User: A histidine sits on one of the helices at the binding site of this target, an Hpt domain-containing protein from a Gammaproteobacteria bacterium. I have a 73-residue minibinder for it.

Target: MSKNWGALQYLYEPDNSRAAIPPTTELASKAIADQDASSFGEELFDDELMAIFYKNMREKAADLELAVIEGDWARLRLVAHSIKGTTASFGYPELSKQAQEVQLAIDEDRMDEIQVLAMNLATEVGKVLPTTA

Starting binder: PFPGMSESNRRDMERLMRKMKRILRRLRREGLLSEEGLRRLKQFMIRILVSMFGVEHPEEEARRFFEDYLSSD

This is the structural model for those sequences.
């Protein structure tokens, strides 16, 4: 029920402190984090927040497809970067890695891969969205 | 997000910010808000303002949020 909070807790932390907190914390630090973090996370990551996330991701997937159609690689890179950060924050690390691969293909001028990678990313984003009721 | 925030995304961002503020005020009233919890929310807010909503000055938005959170109790 609150496992999304646990994942987000890990993904929230800044890079320069990410490894130092969870595995090396004392029992007292763990108890404080579990009490405070668990309650806050369950209340924050409810259906309302997830609906905002899903709507945002639906719009970004459409933006990916449009950028591919228009051949607008600068726009595509910006959208992929946005998806990378958003999916990492909401506990979708595999989508975040796929978004990073789109960015890398653009940055490395791998033109024969960009369109396929971007369209696959849009498809995979669509798979995590709820079906319209 | 980039370029410019749509009106729909602005409304979503404002709704998210209001939700976070309500949670923080309740936890503070109940004596359940730790400094670590506050730090984690601040970091999450900054990351989401950038990645999800494309805000140019996320630290300034966060600062205004916390000033308002502290002043409207």
């Amino acid at each position: 029920m609150s496992k999304n909070w646990g994942a987000l807790q890990y993904l929230y932390e800044p890079d320069n402190s990410r490894a130092a907190i969870p595995p090396t914390t004392e029992l007292a630090s763990k108890a404080i984090a579990d009490q405070d973090a668990s309650s806050f996370g369950e209340e924050l990551f409810d259906d309302e927040l997830m609906a905002i996330f899903y709507k945002n991701m639906r719009e970004k997937a459409a933006d990916l497809e449009l950028a591919v159609i228009e051949g607008d690689w600068a726009r595509l890179r910006l959208v992929a970067h946005s998806i990378k950060g958003t999916t990492a924050s909401f506990g979708y690390p595999e989508l975040s890695k796929q978004a990073q691969e789109v960015q890398l293909a653009i940055d490395e001028d791998r033109m024969d891969e960009i369109q396929v990678l971007a369209m696959n990313l849009a498809t995979e984003v669509g798979k995590v969205l709820p079906t319209t009721a | 997000p980039f370029p410019g925030m749509s009106e729909s995304n602005r409304r979503d961002m404002e709704r998210l910010m209001r939700k976070m503020k309500r949670i923080l005020r309740r936890l503070r009233r109940e004596g359940l808000l730790s400094e670590e919890g506050l730090r984690r929310l601040k970091q999450f807010m900054i990351r989401i303002l950038v990645s999800m909503f494309g805000v140019e000055h996320p630290e300034e938005e966060a600062r205004r949020f916390f000033e308002d959170y502290l002043s409207s109790d």

How do they fit together?

Reply: The structures and every shift in binding come from computation, not from measurement. The binder's first helix lies along target F40, L44, L49 and I52, making salt bridges to E43, D46, E48 and K55. Its second helix reaches target F90 and the stretch just past that histidine, H81. All mutations are in the binder, and each variant is compared with the current lead, initially the starting design.

User: What happens with L16K and R39M?

Reply: The modelled interface deteriorates sharply. L16, on the first helix, rests against target L49, while R39 has no lasting partner. A charge may suit that hydrophobic spot poorly, but the variant's placement is too uncertain to show new contacts.

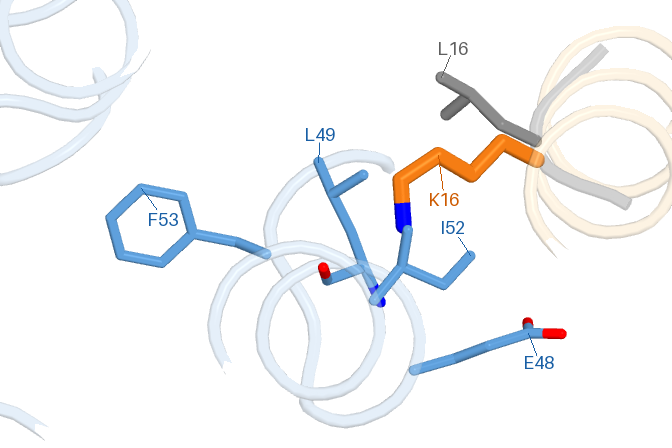
L16K laid onto the earlier pose near target L49 and I52, with the old side chain gray, the new one orange and target residues blue. Dashes in these pictures mark polar contacts in a single prediction; the text goes by what most predictions agree on, which may be fewer bonds.

User: And S8Y with I23K?

Reply: This variant ranks lower. Y8 trades a hydrogen bond to target K55 for contacts with E59 and D63. K23 forms a salt bridge with target D46 but gives up the isoleucine's packing on F40 and E43. The new polar contacts apparently fail to compensate as the binder shifts.

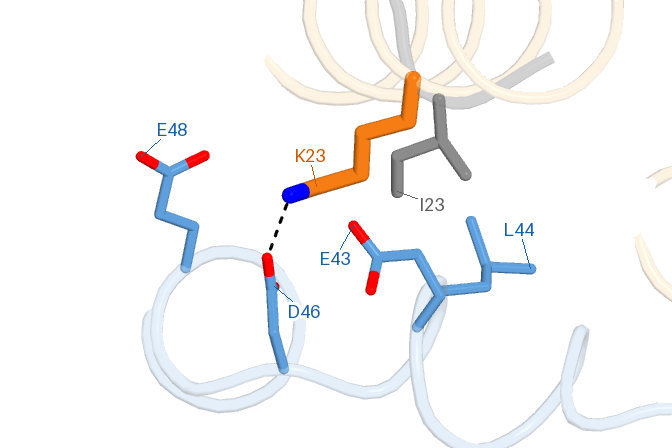
I23K near target E43, L44 and D46, with the old binder laid onto the new pose.

User: What about S8N and L41I?

Reply: The pair is predicted to be tolerated, with no real change, and is not kept. N8 only grazes target K55, while I41, on the second helix and still hydrophobic, keeps target F40 and adds A37.

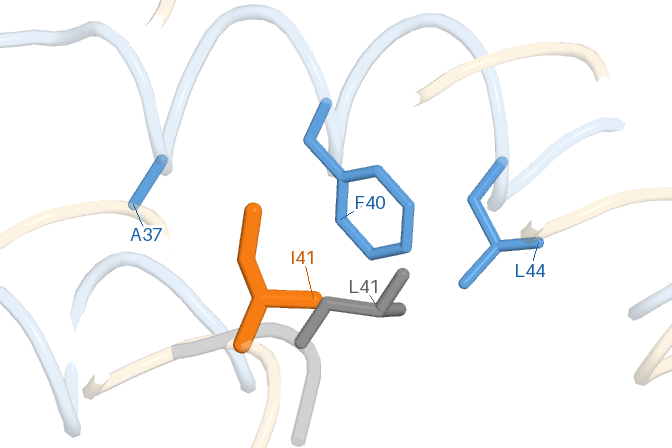
L41I beside target A37 and F40.

User: How does K19L with F44Y do?

Reply: It underperforms badly in silico. L19 touches target E48 and L49 but cannot make the lysine's salt bridges to D46 and E48. Y44 leaves the phenylalanine's hydrophobic surroundings, target Y12, L44, F45 and F90, and hydrogen-bonds to the backbone of S89. Either loss could be responsible.

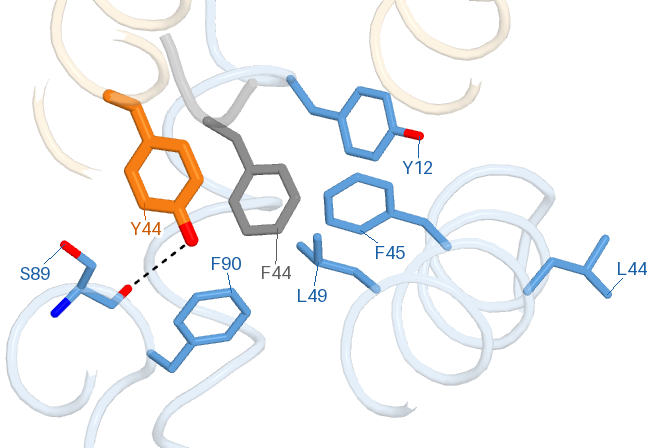
F44Y among target L44, F45, S89 and F90.

User: Suppose L16K is paired with L41A?

Reply: That variant is less likely to bind, by the model. K16 stays against target L49 and reaches D46 for a salt bridge, and A41 still touches target F40. However, binder K19 and I23 both come away from target L44, so lost packing may outweigh the added charge pair.

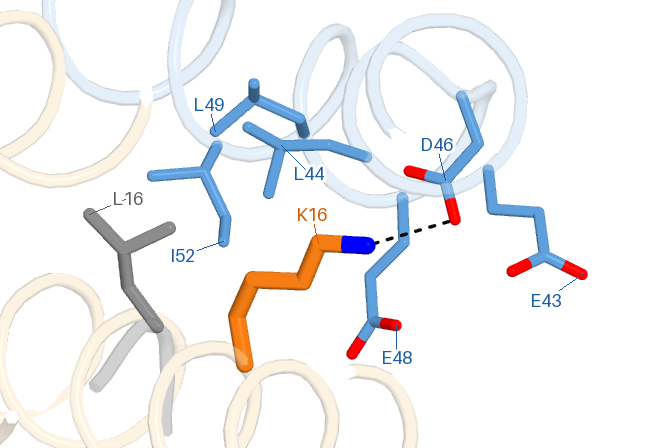
L16K near target D46, E48, L49 and I52.

User: What do R47K and S51P do?

Reply: They are predicted to be severely damaging. K47 loses the arginine's contact with target Y12. S51, late in the second helix, lies against target G85 and hydrogen-bonds to S82 and T86, whereas P51 only brushes S82. Proline has neither a hydroxyl nor a backbone NH, which plausibly explains the missing bonds.

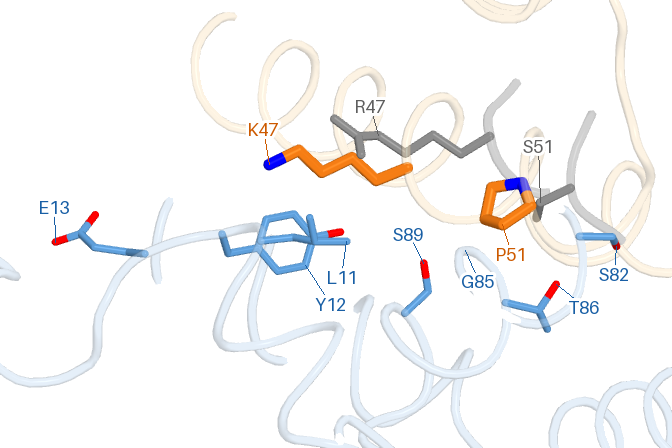
S51P and R47K near target Y12, S82, G85 and T86.

User: How about S8D and I48F?

Reply: The variant ranks far lower. D8 loses the hydrogen bond to target K55. F48 packs against target F90, which the isoleucine only skims, but binder F44 loses target L44 and binder S51 loses a hydrogen bond to T86. The larger ring may displace its neighbours.

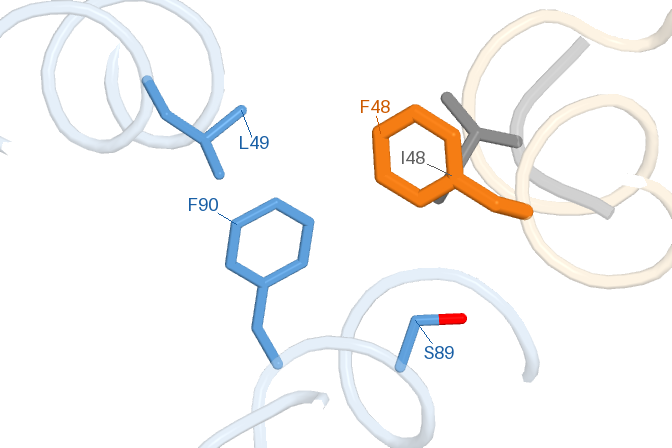
I48F beside target L49, S89 and F90.

User: And L33A with G37A?

Reply: The modelled interface improves, and this becomes the current lead. Neither position holds the target beforehand, and afterwards only A37 grazes target F40, so direct contacts explain little. Alanine favors a helix more than glycine and may steady the second helix. In the shifted pose, binder R22 pairs with target E48 and binder F44 reaches L49.

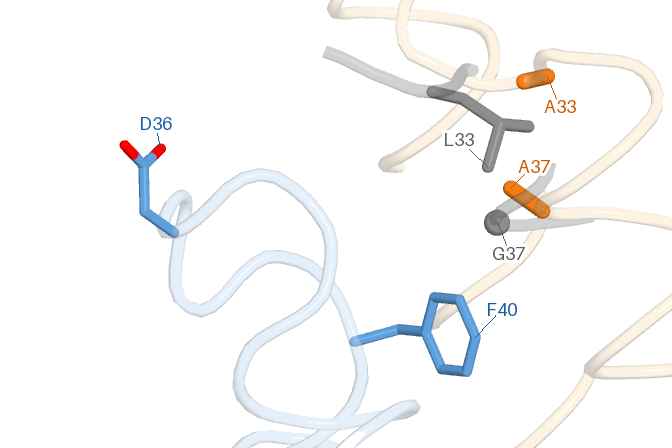
G37A and L33A near target D36 and F40.

User: On that background, what about R26Q and M52F?

Reply: The variant is much less likely to bind, by the model. Q26 gives up the arginine's salt bridge to target E43 and its contacts with S39. F52 retains the methionine's partners, target F53, N56 and F90, and adds I52 and T86, yet binder S51 comes off G85. The lost charge or the rigid ring could be the cause.

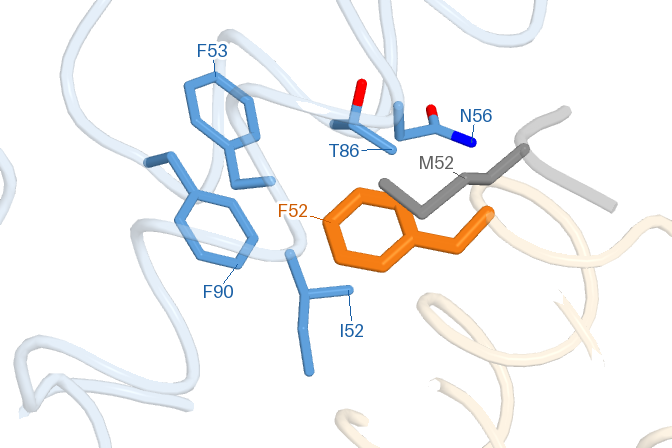
M52F among target I52, F53, N56, T86 and F90.

User: What comes of R15E and K19M?

Reply: The modelled interface deteriorates greatly. E15 touches target I52 as the arginine does, while M19 swaps the salt bridges to target D46 and E48 for packing on E48, L49 and I52. Removing two positive charges and adding a negative one probably suits this acidic stretch poorly.

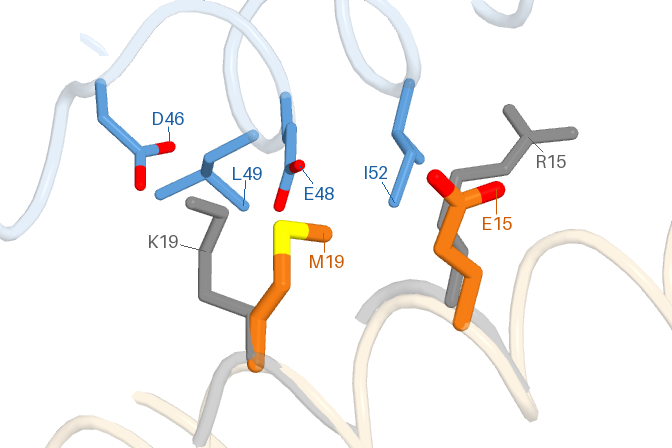
K19M and R15E near target D46, E48 and I52, with the old binder laid onto the new pose.

User: And F44Y together with I48V?

Reply: This one underperforms in silico. Y44 again bonds to the backbone of target S89, keeping F45 but leaving L44 and L49. The shorter V48 loses target F90. Both mutations give up hydrophobic contacts, a likely reason for the drop.

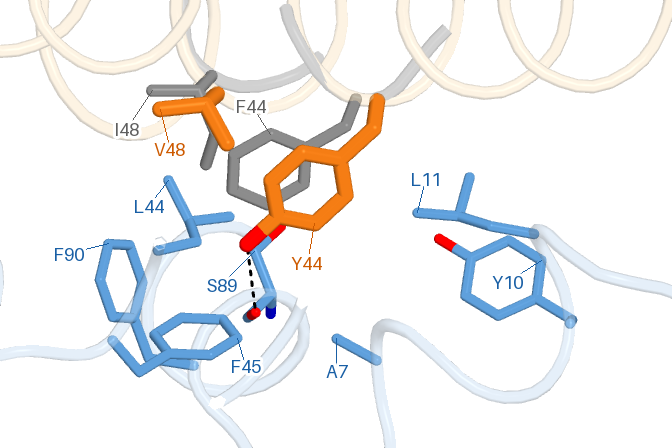
F44Y and I48V near target F45, S89 and F90, with the old binder laid onto the new pose.

User: How do S8R and S51G fare?

Reply: They rank far below the current lead. R8 exchanges target K55 for a salt bridge with E59. G51 keeps the backbone bonds to target S82 and T86 but loses the side-chain bond to T86 and the packing on G85 and T86, suggesting that the serine's side chain matters.

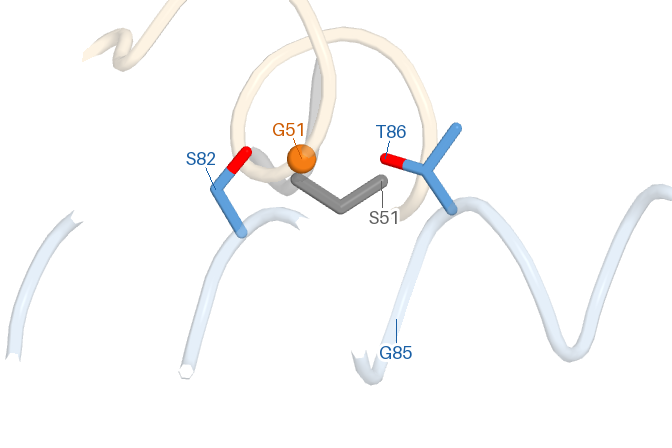
S51G beside target S82, G85 and T86.

User: What about S51V with M52L?

Reply: The combination is predicted to be highly damaging, and the binder sits differently. V51 loses the serine's hydrogen bonds and moves into the methionine's place against target F53, N56 and F90, leaving L52 with only target I52. This pair of hydrophobic residues seems unable to hold the original arrangement.

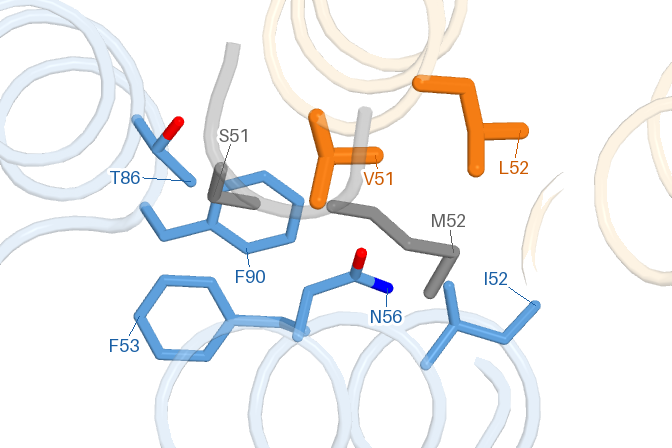
S51V and M52L near target I52, F53, T86 and F90, with the old binder laid onto the new pose.

User: And F44L with E61R?

Reply: The variant ranks about level, and the current lead stays. The leucine keeps target L44 and F45 but loses L49, so an aromatic ring appears dispensable here. Position 61, on the third helix, has no stable contact either way.

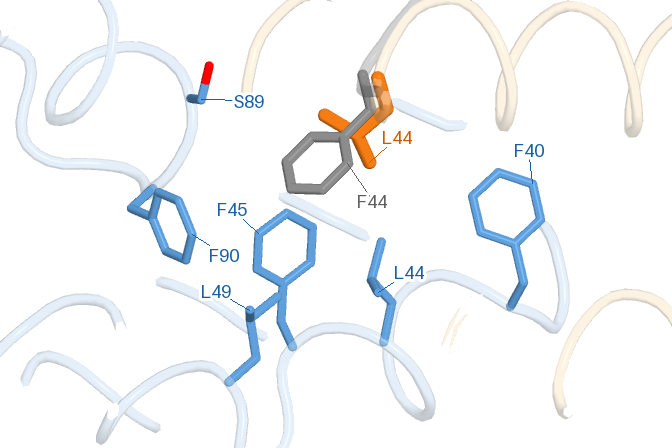
F44L among target L44, F45 and L49.

User: What do R15L and I23E give?

Reply: A design less likely to bind, by the model. L15 preserves the contact with target I52. E23 keeps target L44 but loses F40 and brings its negative charge near E43, where repulsion is a plausible cost.

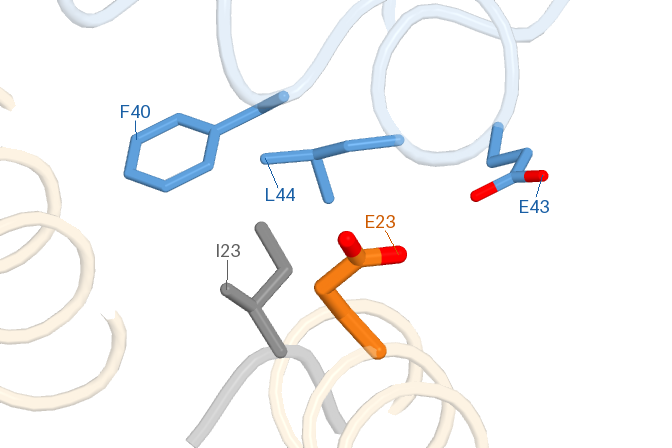
I23E near target F40, E43 and L44.

User: Suppose F44L comes with H57P?

Reply: This variant outperforms the current lead in silico and replaces it. The leucine leaves target L44, F45 and L49 and just skims Y10 and S89, and neither histidine nor proline at loop position 57 holds the target. As the pose shifts, binder L16 gains target L49, M20 gains L44, and N9 bonds to E59. Since F44L is neutral alongside E61R, the proline may help by stiffening the loop, but it is never tried alone.

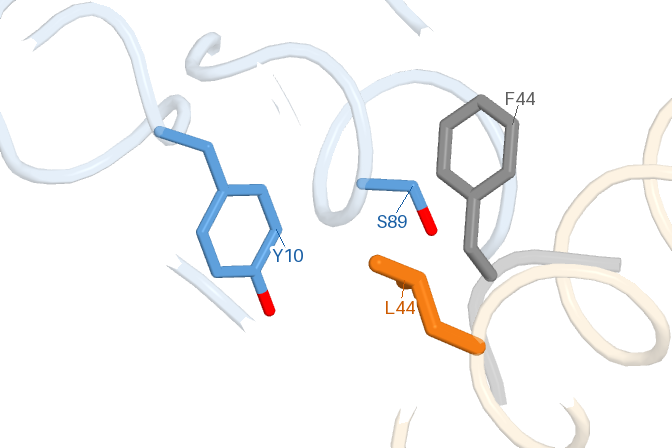
F44L near target Y10 and S89, with the old binder laid onto the new pose.

User: From there, what about S8K and A33V?

Reply: The modelled interface deteriorates. K8 loses the hydrogen bond to target K55, a like charge. In the current lead, loop residue A33 rests on target F40, whereas the bulkier V33 only grazes A31 and Q35.

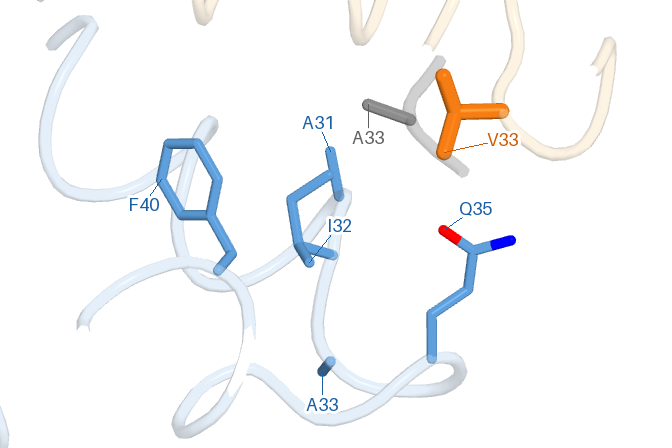
A33V near target A31, Q35 and F40.

User: And K19Y with M52T?

Reply: That ranks much lower. Y19 replaces the salt bridges to target D46 and E48 with a hydrogen bond to the backbone of E43. T52 keeps target N56 and K60 but loses I52, F53, T86 and F90, probably because it is too short to fill the methionine's pocket.

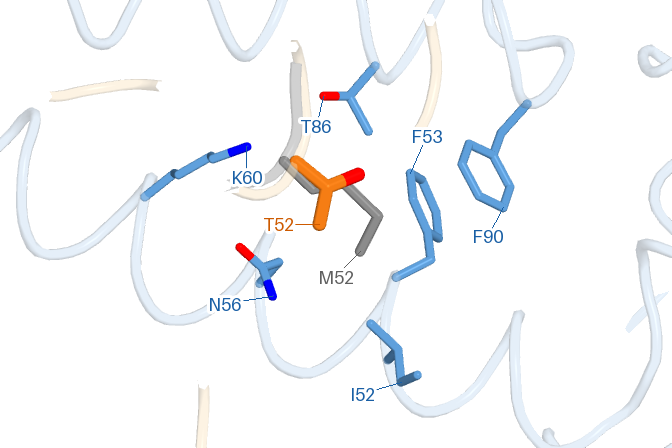
M52T among target I52, F53, N56 and F90.

User: Which design is best overall, and what does this target want?

Reply: The best carries L33A, G37A, F44L and H57P, and ranks higher than the start, with a confidently predicted interface.

Final binder: PFPGMSESNRRDMERLMRKMKRILRRLRREGLASEEALRRLKQLMIRILVSMFGVEPPEEEARRFFEDYLSSD

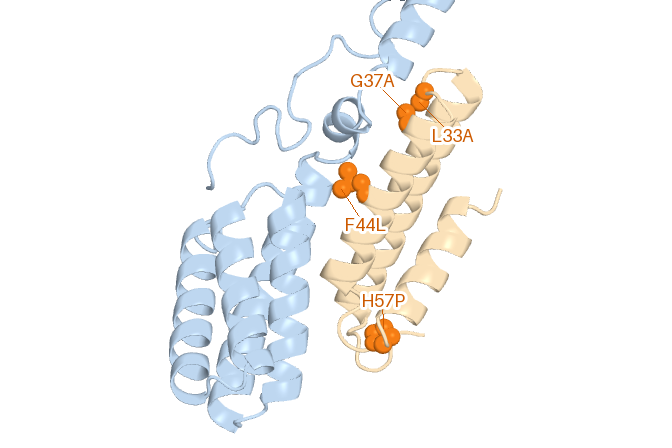
The whole final complex, with the target pale blue, the binder pale orange and the side chains that differ from the start as orange spheres.

Because the mutations come in pairs, single-position lessons are inferences. The predictions favor a small hydroxyl at binder S51, bonding to target T86, and a long, flexible hydrophobic side chain at M52, against target F53 and F90. Along the first helix they favor lysine at 19 and arginine at 26 facing target D46, E48 and E43, with hydrophobic L16 and I23 covering target L49 and L44.

They also favor alanine at binder positions 33 and 37, isoleucine at 48 and proline at 57, while leucine or phenylalanine serves at 44. Serine at 8 bonds to target K55, though asparagine is tolerated. The changes to avoid, by the model, are charges at 16 or 23, tyrosine at 44, loss of the positive charge at 19, and the replacements tried at 51 and 52.